Client: The target is a type II bacterial toxin-antitoxin system ParE-like toxin domain-containing protein: MRLLVTPTFARAVKKLHPRQKVELDEAVRIIAQDPGIGEAKVGDLAGVQVYKLRMANQLCLVAYRVMDADTVKLLMVGPHENFYRDLKRAES

The starting antibody Fv, numbered sequentially along each chain, is: VH: QVQLVQSGAEVKKPGSSVKVSCKASGYTDDFYEISWVRQAPGQGLEWIGGIVVAFAVPNYNAKFQGRVTITVDKSTTTAYMELSSLRSEDTAVYFCARIDLLSEYPAFDVWGQGTTVTVSS VL: DIQMTQSPSSLSASVGDRVTITCKASQSISTALAWYQQKPGKAPKFLIYAASNLASGVPDRFSGSGSGTDFTLTISSLQPEDFATYFCQQSRSLTYTFGQGTKLEIK

Computed backbone of the complex, before any changes:
Amino acid sequence: MRLLVTPTFARAVKKLHPRQKVELDEAVRIIAQDPGIGEAKVGDLAGVQVYKLRMANQLCLVAYRVMDADTVKLLMVGPHENFYRDLKRAES
Amino acid sequence: QVQLVQSGAEVKKPGSSVKVSCKASGYTDDFYEISWVRQAPGQGLEWIGGIVVAFAVPNYNAKFQGRVTITVDKSTTTAYMELSSLRSEDTAVYFCARIDLLSEYPAFDVWGQGTTVTVSS
Amino acid sequence: DIQMTQSPSSLSASVGDRVTITCKASQSISTALAWYQQKPGKAPKFLIYAASNLASGVPDRFSGSGSGTDFTLTISSLQPEDFATYFCQQSRSLTYTFGQGTKLEIK
Repeated sequence: MRLLVTPTFARAVKKLHPRQKVELDEAVRIIAQDPGIGEAKVGDLAGVQVYKLRMANQLCLVAYRVMDADTVKLLMVGPHENFYRDLKRAES
Repeated sequence: QVQLVQSGAEVKKPGSSVKVSCKASGYTDDFYEISWVRQAPGQGLEWIGGIVVAFAVPNYNAKFQGRVTITVDKSTTTAYMELSSLRSEDTAVYFCARIDLLSEYPAFDVWGQGTTVTVSS
Repeated sequence: DIQMTQSPSSLSASVGDRVTITCKASQSISTALAWYQQKPGKAPKFLIYAASNLASGVPDRFSGSGSGTDFTLTISSLQPEDFATYFCQQSRSLTYTFGQGTKLEIK
């Protein structure tokens, strides 16, 4: 599975504590092996999938798109609070 | 500015393994893939596989799956390609090359200098 | 796998000539095509991405065109440093594949 990232995703990852990064790395590996695992979104976020994980005991989300059979684009990662609002702004 | 520097030439016997290193420098982040491409004497280019450095996610050409292992040491920004069960047909120059994950148009935009691997008895 | 076939396999030309190299994909790759220049004993050099966009620092005498299955690299006025082997490469599928190369020699 090819991986692409957005600048938003890259900036968020750079701010993670090392323990959080380990937990994110596992989530990314799961998504790369099974891109259909996320919850498909509708409406303004049609085509986006969201994977839930815990990072430092906090519920967080990873948003991504399956671009084709071989490519996933990682869009955003962060706490559940305001996540969808911020995602809609980044994807507009 | 960004550079990929590879380990030196190797001479190997059939049935052995080789491990080639590729050190990345001049990068501000780890959102790139290091891929491996080989070129047999007088031949074209063949993609072997690669690894997404940020997440240590490998991808392999099915032709090489089972004989190749690609890893990364993020503390030294060095990728490794290990090819096992070597045969004379594996004699080639092995290049590492970068794909930028932020680009919408994947291409090998930076190349290492190449590592010659010779497999002979 | 997507096969990439280049034409011609080799050609001879003089400084100042216009040359055209073609690359054909076994199936549509949209614009997911790159071009590379390789001199003997050296690594390939990135020239063009997305079929037609010049990489940073590449002279404007190089141009690329095409979409789907048929692609062209053109050098409008050859310079001495342009004598090399040129490769196309598709990135439409995960298993990246290259054309067999076109060797451009001095006449």

Consultant: All structures and binding changes here are computed predictions, not measurements.

Client: Heavy-chain Pro106, in CDR-H3, only grazes target Arg2. Is the P106D variant expected to bind worse?

Consultant: Yes, far worse. No reliable bound arrangement emerges, so contacts cannot explain it. Aspartate may disturb the loop or be costly to bury, even near an arginine.

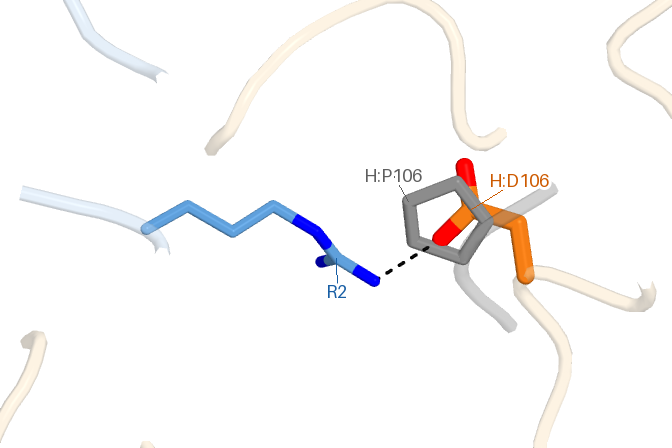
Heavy-chain P106D beside target Arg2, with the old side chain gray, the new one orange and the target blue. These views use one predicted model apiece and draw its polar contacts as dashes; the text follows the consensus of the predictions, so the two can differ.

Client: Heavy-chain Asp29, in CDR-H1, lies against target Lys14 and forms a salt bridge with it. Assume D29Y is introduced. Is binding predicted to drop?

Consultant: Yes, it's predicted to drop. Tyrosine makes no lasting target contact, and losing the charge pair is the likely cost.

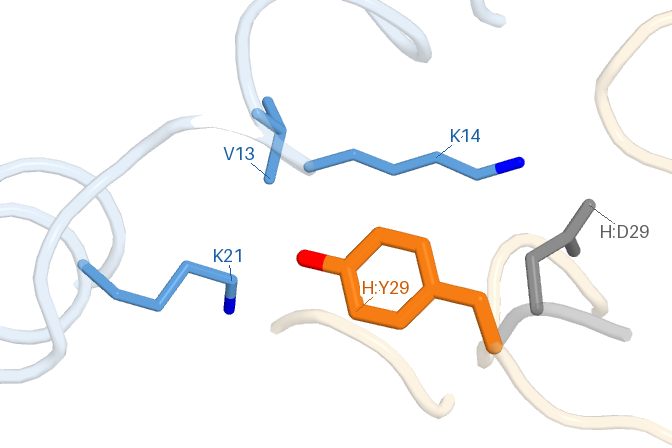
Heavy-chain D29Y with target Val13, Lys14 and Lys21.

Client: Light-chain Arg92, in CDR-L3, hydrogen-bonds through its backbone to target Arg2. If the binder carried R92Q, would predicted binding get stronger?

Consultant: No, it would weaken instead. Glutamine only brushes target Arg2 and Asp68. Heavy-chain Lys74, in the framework, gains a salt bridge to target Asp25, but that apparently cannot offset losing the hydrogen bond and a positive charge near target Asp68.

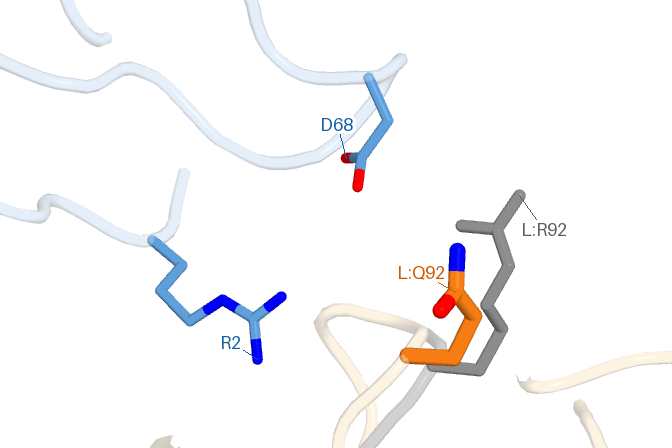
Light-chain R92Q with target Arg2 and Asp68.

Client: Heavy-chain Leu101, in CDR-H3, rests on target Val5, and their backbones share a hydrogen bond. Is the L101F variant predicted to bind worse?

Consultant: Yes, much worse, and its placement on the target is uncertain. The larger, rigid ring may fit poorly where the two backbones meet.

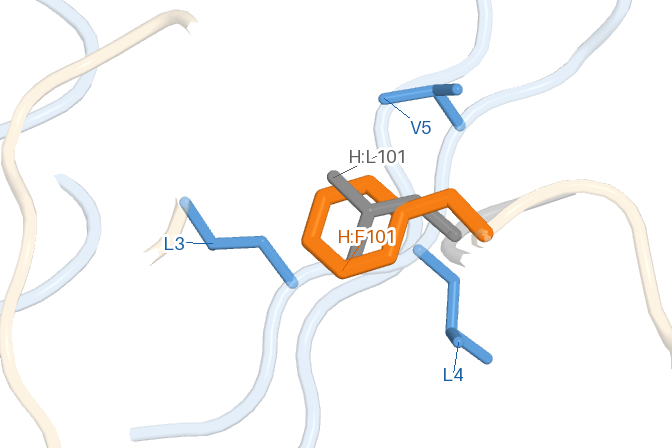
Heavy-chain L101F with target Leu3, Leu4 and Val5.

Client: Light-chain Thr95, in CDR-L3, has no consistent target contact. With T95P, is binding predicted to drop?

Consultant: No, it's predicted to rise, and this design becomes the template for subsequent mutations. Proline makes no consistent contact either. Heavy-chain Lys74 gains a salt bridge to target Asp25, while heavy-chain Glu104 loses one to target Lys73. That trade doesn't clearly explain the gain; proline may steady the loop.

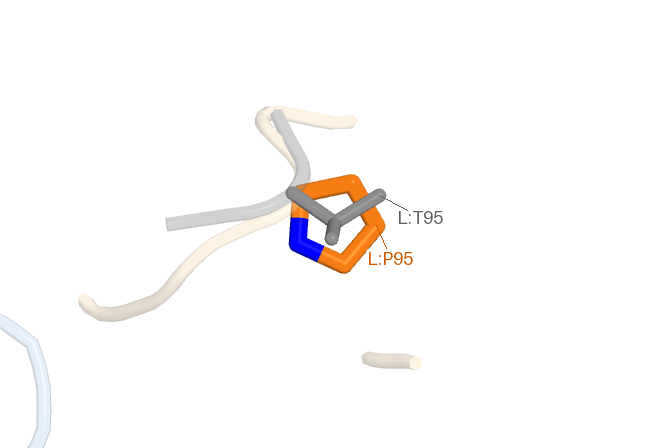
Light-chain T95P, with no target residue near enough to draw.

Client: Heavy-chain Phe31, in CDR-H1, nestles against target Val5, Phe9, Ala10, Val13 and Lys14. Would F31Y strengthen predicted binding?

Consultant: No, it would weaken it. Tyrosine keeps only target Ala10 and Val13. Heavy-chain Asp29 loses its hold on target Lys14, and light-chain Leu94 loses its backbone hydrogen bond to target Asp70. The added hydroxyl probably suits this largely nonpolar, helical patch poorly.

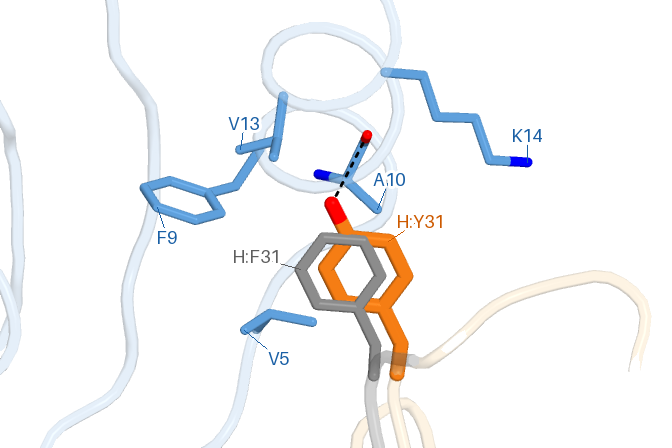
Heavy-chain F31Y with target Val5, Phe9, Ala10, Val13 and Lys14.

Client: In this template, heavy-chain Leu101 still has its packing and backbone bond with target Val5. Is L101F expected to bind worse here?

Consultant: Yes, far worse. This time phenylalanine lies against target Leu3, Leu4 and Val5, and light-chain Tyr96 gains a hydrogen bond to target Arg2. But the backbone bond is gone, suggesting that the ring prevents close pairing with the target strand.

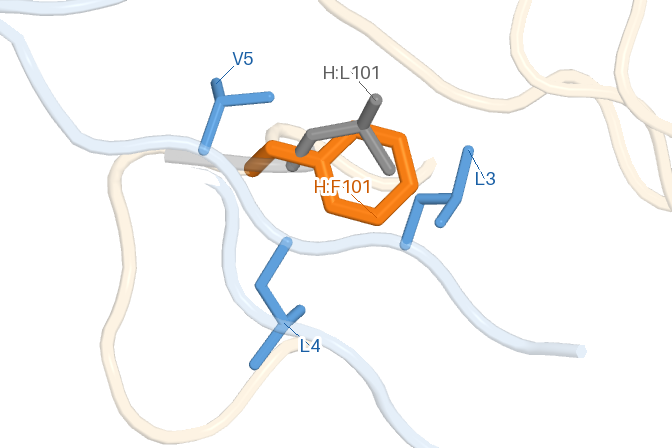
Heavy-chain L101F beside target Leu3, Leu4 and Val5.

Client: Heavy-chain Phe55, in CDR-H2, sits among target Leu3, Phe9, Asp25, Val28 and Leu74, and its backbone hydrogen-bonds to target Arg29. Assume F55H is introduced. Does predicted binding drop?

Consultant: Yes, sharply, leaving no dependable model of the complex. Histidine's smaller, more polar ring is probably a poor match for this mostly hydrophobic pocket between helices and strands.

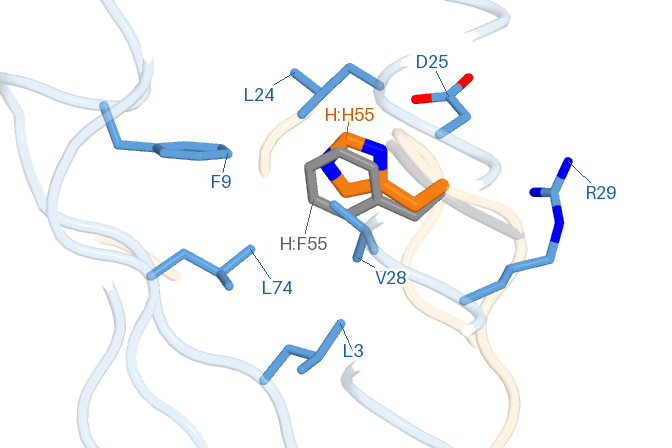
Heavy-chain F55H with target Leu3, Phe9, Asp25, Val28, Arg29 and Leu74.

Client: If that same pocket-filling heavy-chain residue carried F55I, would modelled binding get stronger?

Consultant: No, it would weaken. Isoleucine reaches only target Asp25 and Val28. Heavy-chain Val57 picks up target Val28, but heavy-chain Phe31 slips off target Lys14 and heavy-chain Ala54 loses its backbone bond to target Lys21. Hydrophobicity seems insufficient without the ring's reach.

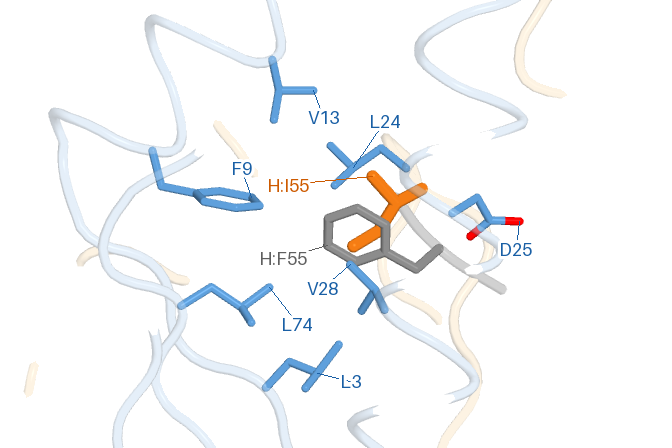
Heavy-chain F55I with target Leu3, Phe9, Asp25, Val28 and Leu74.

Client: Back to heavy-chain Phe31, which covers target Val5 and the helix face from Phe9 to Lys14. Is the F31D variant predicted to bind worse?

Consultant: Yes, far worse, and the antibody cannot be placed with confidence. Aspartate removes the ring and brings a charge to a greasy surface, a cost that nearby target Lys14 presumably cannot repay.

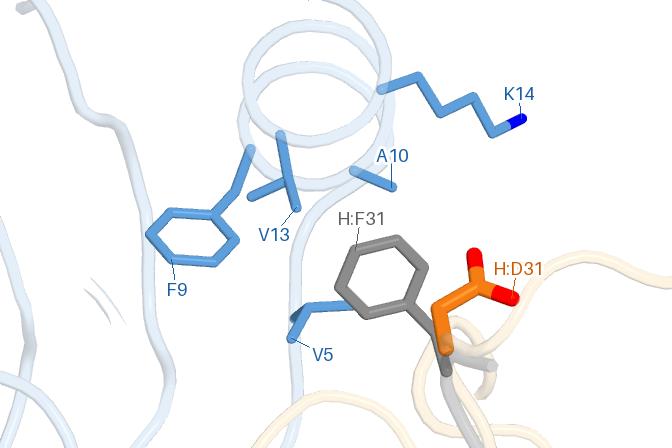
Heavy-chain F31D with target Val5, Phe9, Ala10, Val13 and Lys14.

Client: Light-chain Tyr96, in CDR-L3, leans on target Arg2. Suppose Y96F is introduced. Is binding predicted to drop?

Consultant: No, it's predicted to stay about level, and the template is unchanged. Phenylalanine keeps that contact, although light-chain Arg92 loses its backbone bond to target Arg2. The hydroxyl appears dispensable here.

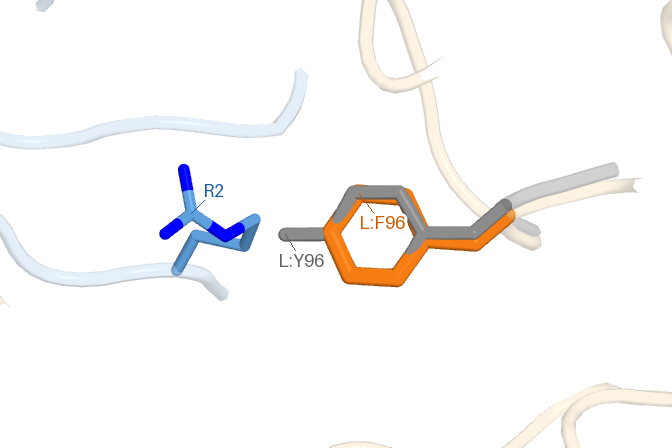
Light-chain Y96F with target Arg2.

Client: Heavy-chain Phe55 occupies the pocket lined by target Leu3, Phe9, Val28 and Leu74. Would F55N make predicted binding stronger?

Consultant: No, much weaker, with no trustworthy binding geometry. Asparagine is small and polar, so this agrees with the histidine and isoleucine designs: the pocket seems to need both bulk and a nonpolar surface.

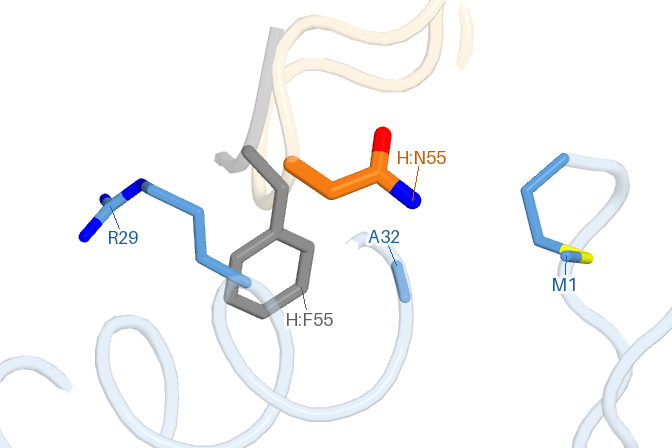
Heavy-chain F55N, with the old binder overlaid on the new pose, near target Met1, Arg29 and Ala32.

Client: Heavy-chain Pro106 still makes only glancing contact with target Arg2. Is the P106G variant expected to bind worse?

Consultant: No, better, so it joins light-chain T95P in the template. Glycine also just skims target Arg2, but heavy-chain Glu104 gains a backbone hydrogen bond to that arginine and regains its salt bridge with target Lys73. Light-chain Arg92 loses its bond to target Arg2. Glycine may let CDR-H3 settle without the charged side chain that aspartate brings.

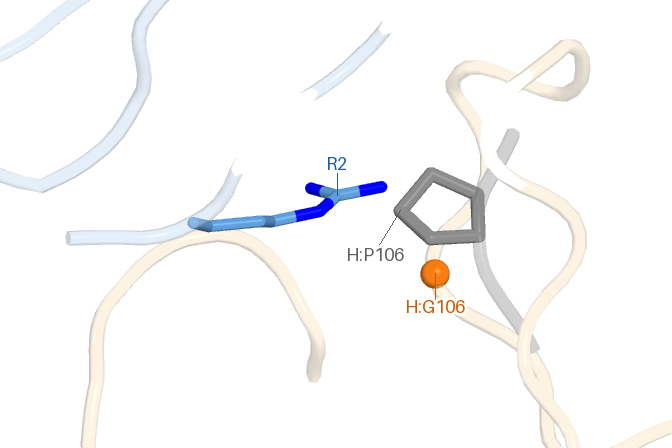
Heavy-chain P106G with target Arg2.

Client: Heavy-chain Leu102, in CDR-H3, lies across target Val5, Thr6 and Pro7. Assume L102T is introduced. Is binding predicted to drop?

Consultant: Yes, it's predicted to fall. Threonine scarcely reaches target Val5, and heavy-chain Glu104 loses its backbone bond to target Arg2. The shorter, more polar side chain probably cannot cover this stretch.

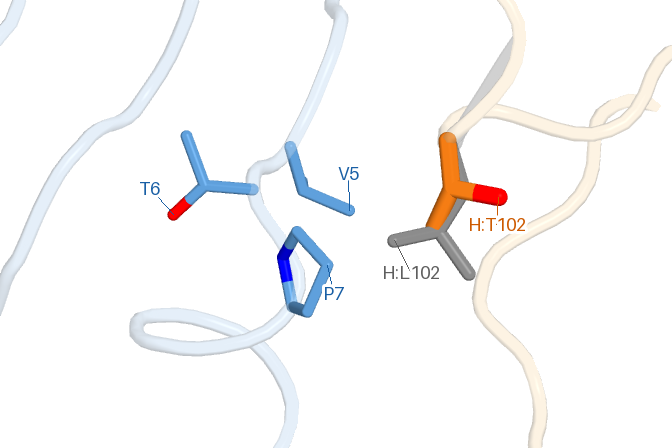
Heavy-chain L102T with target Val5, Thr6 and Pro7.

Client: Heavy-chain Glu104, in CDR-H3, touches target Leu4, besides its backbone bond to target Arg2 and salt bridge with target Lys73. Would E104D strengthen predicted binding?

Consultant: No, it would stay about the same, so the template keeps glutamate. The shorter aspartate retains only the backbone bond, and light-chain Tyr96 stops resting on target Arg2. The salt bridge therefore seems to contribute little.

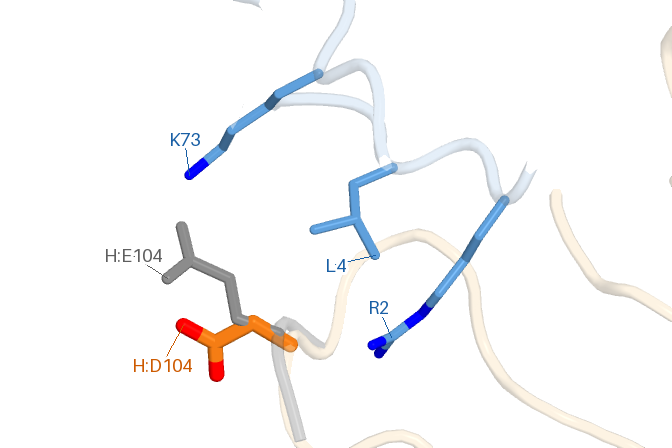
Heavy-chain E104D with target Arg2, Leu4 and Lys73.

Client: Heavy-chain Phe31 now contacts target Val5, Ala10, Val13 and Lys14. On this template, is F31Y predicted to bind worse?

Consultant: Yes, far worse. Tyrosine meets target Phe9 and Val13 and hydrogen-bonds to target Asp25. Meanwhile heavy-chain Asp29 loses its packing and salt bridge with target Lys14, and heavy-chain Glu104 its backbone bond to target Arg2. Accommodating the hydroxyl probably displaces CDR-H1, since both tyrosine designs break that same salt bridge.

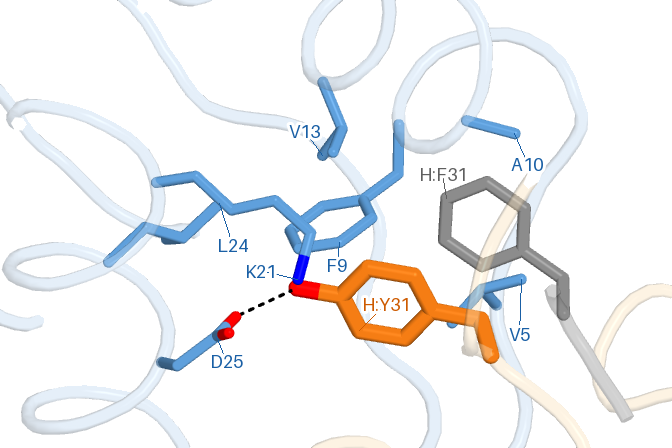
Heavy-chain F31Y with target Val5, Phe9, Ala10, Val13 and Asp25.

Client: Heavy-chain Val52, in CDR-H2, presses against target Leu3. With V52A, is binding predicted to drop?

Consultant: No, it's predicted to rise, and the mutation enters the template. Alanine still touches target Leu3, which heavy-chain Phe55 now reaches too. Heavy-chain Pro58 replaces heavy-chain Asn59 in hydrogen-bonding to the backbone of target Met1, and light-chain Leu94 gains contact with target Arg2. Heavy-chain Leu101 loses its packing against target Val5, and heavy-chain Glu104 its bond to target Arg2. The smaller side chain may let CDR-H2 seat more closely.

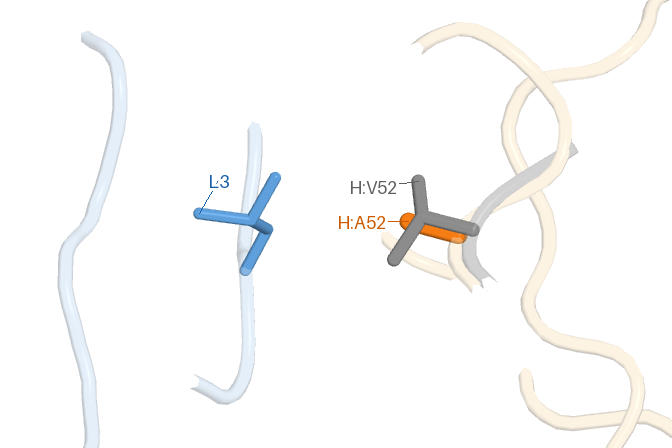
Heavy-chain V52A with target Leu3.

Client: Light-chain Tyr96 now both rests on target Arg2 and hydrogen-bonds to it. If the binder carried Y96D, would predicted binding get stronger?

Consultant: No, it would stay about the same, and the template keeps tyrosine. The aspartate and heavy-chain Glu33 both form salt bridges with target Arg2, while heavy-chain Leu101 and Leu102 gain contact with target Val5 and Thr6, respectively. However, backbone bonds from heavy-chain Pro58 to target Met1 and from light-chain Ser91 to target Arg2 disappear. The gains and losses plausibly cancel.

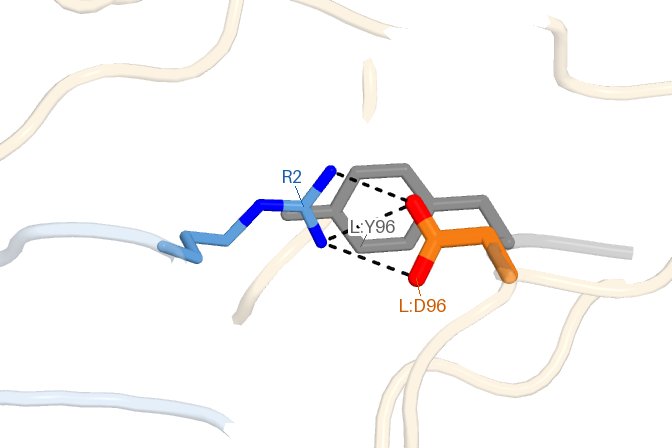
Light-chain Y96D with target Arg2.

Client: Which design ranks highest overall?

Consultant: Light-chain T95P + heavy-chain P106G + heavy-chain V52A, which is predicted to bind far better than the start, with a confidently modelled interface. Its sequence is: VH: QVQLVQSGAEVKKPGSSVKVSCKASGYTDDFYEISWVRQAPGQGLEWIGGIAVAFAVPNYNAKFQGRVTITVDKSTTTAYMELSSLRSEDTAVYFCARIDLLSEYGAFDVWGQGTTVTVSS VL: DIQMTQSPSSLSASVGDRVTITCKASQSISTALAWYQQKPGKAPKFLIYAASNLASGVPDRFSGSGSGTDFTLTISSLQPEDFATYFCQQSRSLPYTFGQGTKLEIK

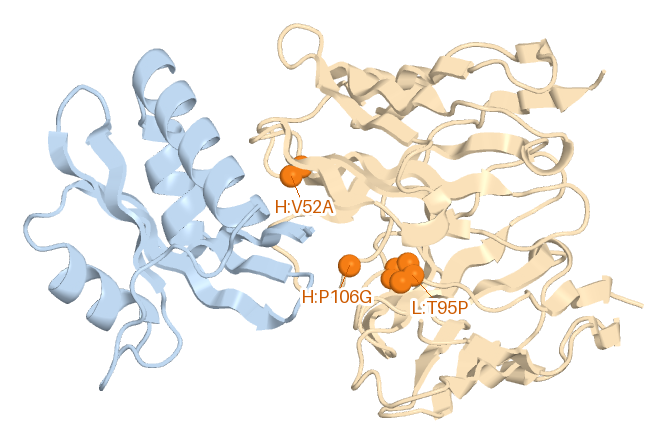
The final complex, with the target pale blue, the binder pale orange and side chains that differ from the start as orange spheres.

Client: What does this target want from a binder?

Consultant: The predictions favor two phenylalanine anchors: heavy-chain Phe31 on the patch around target Ala10 and Val13, and heavy-chain Phe55 in the pocket of target Leu3, Phe9, Val28 and Leu74. Along the target strand at Val5, they favor heavy-chain Leu101, with its backbone pairing, and heavy-chain Leu102 for nonpolar cover. They also prefer heavy-chain Asp29 opposite target Lys14, and light-chain Arg92, which pairs with target Asp68 in the final model.

Around those contacts, they favor small residues, heavy-chain Ala52 and Gly106, along with light-chain Pro95, probably for their effects on loop fit. Heavy-chain position 104 tolerates either acid, and light-chain position 96 accepts tyrosine, phenylalanine or aspartate.

They argue against smaller or more polar replacements at either anchor, even tyrosine at heavy-chain position 31. Also disfavored in the heavy chain are tyrosine at 29, phenylalanine at 101, threonine at 102 and aspartate at 106. A new hydrogen bond or salt bridge does not by itself mean better predicted binding, so weigh it against the contacts it displaces.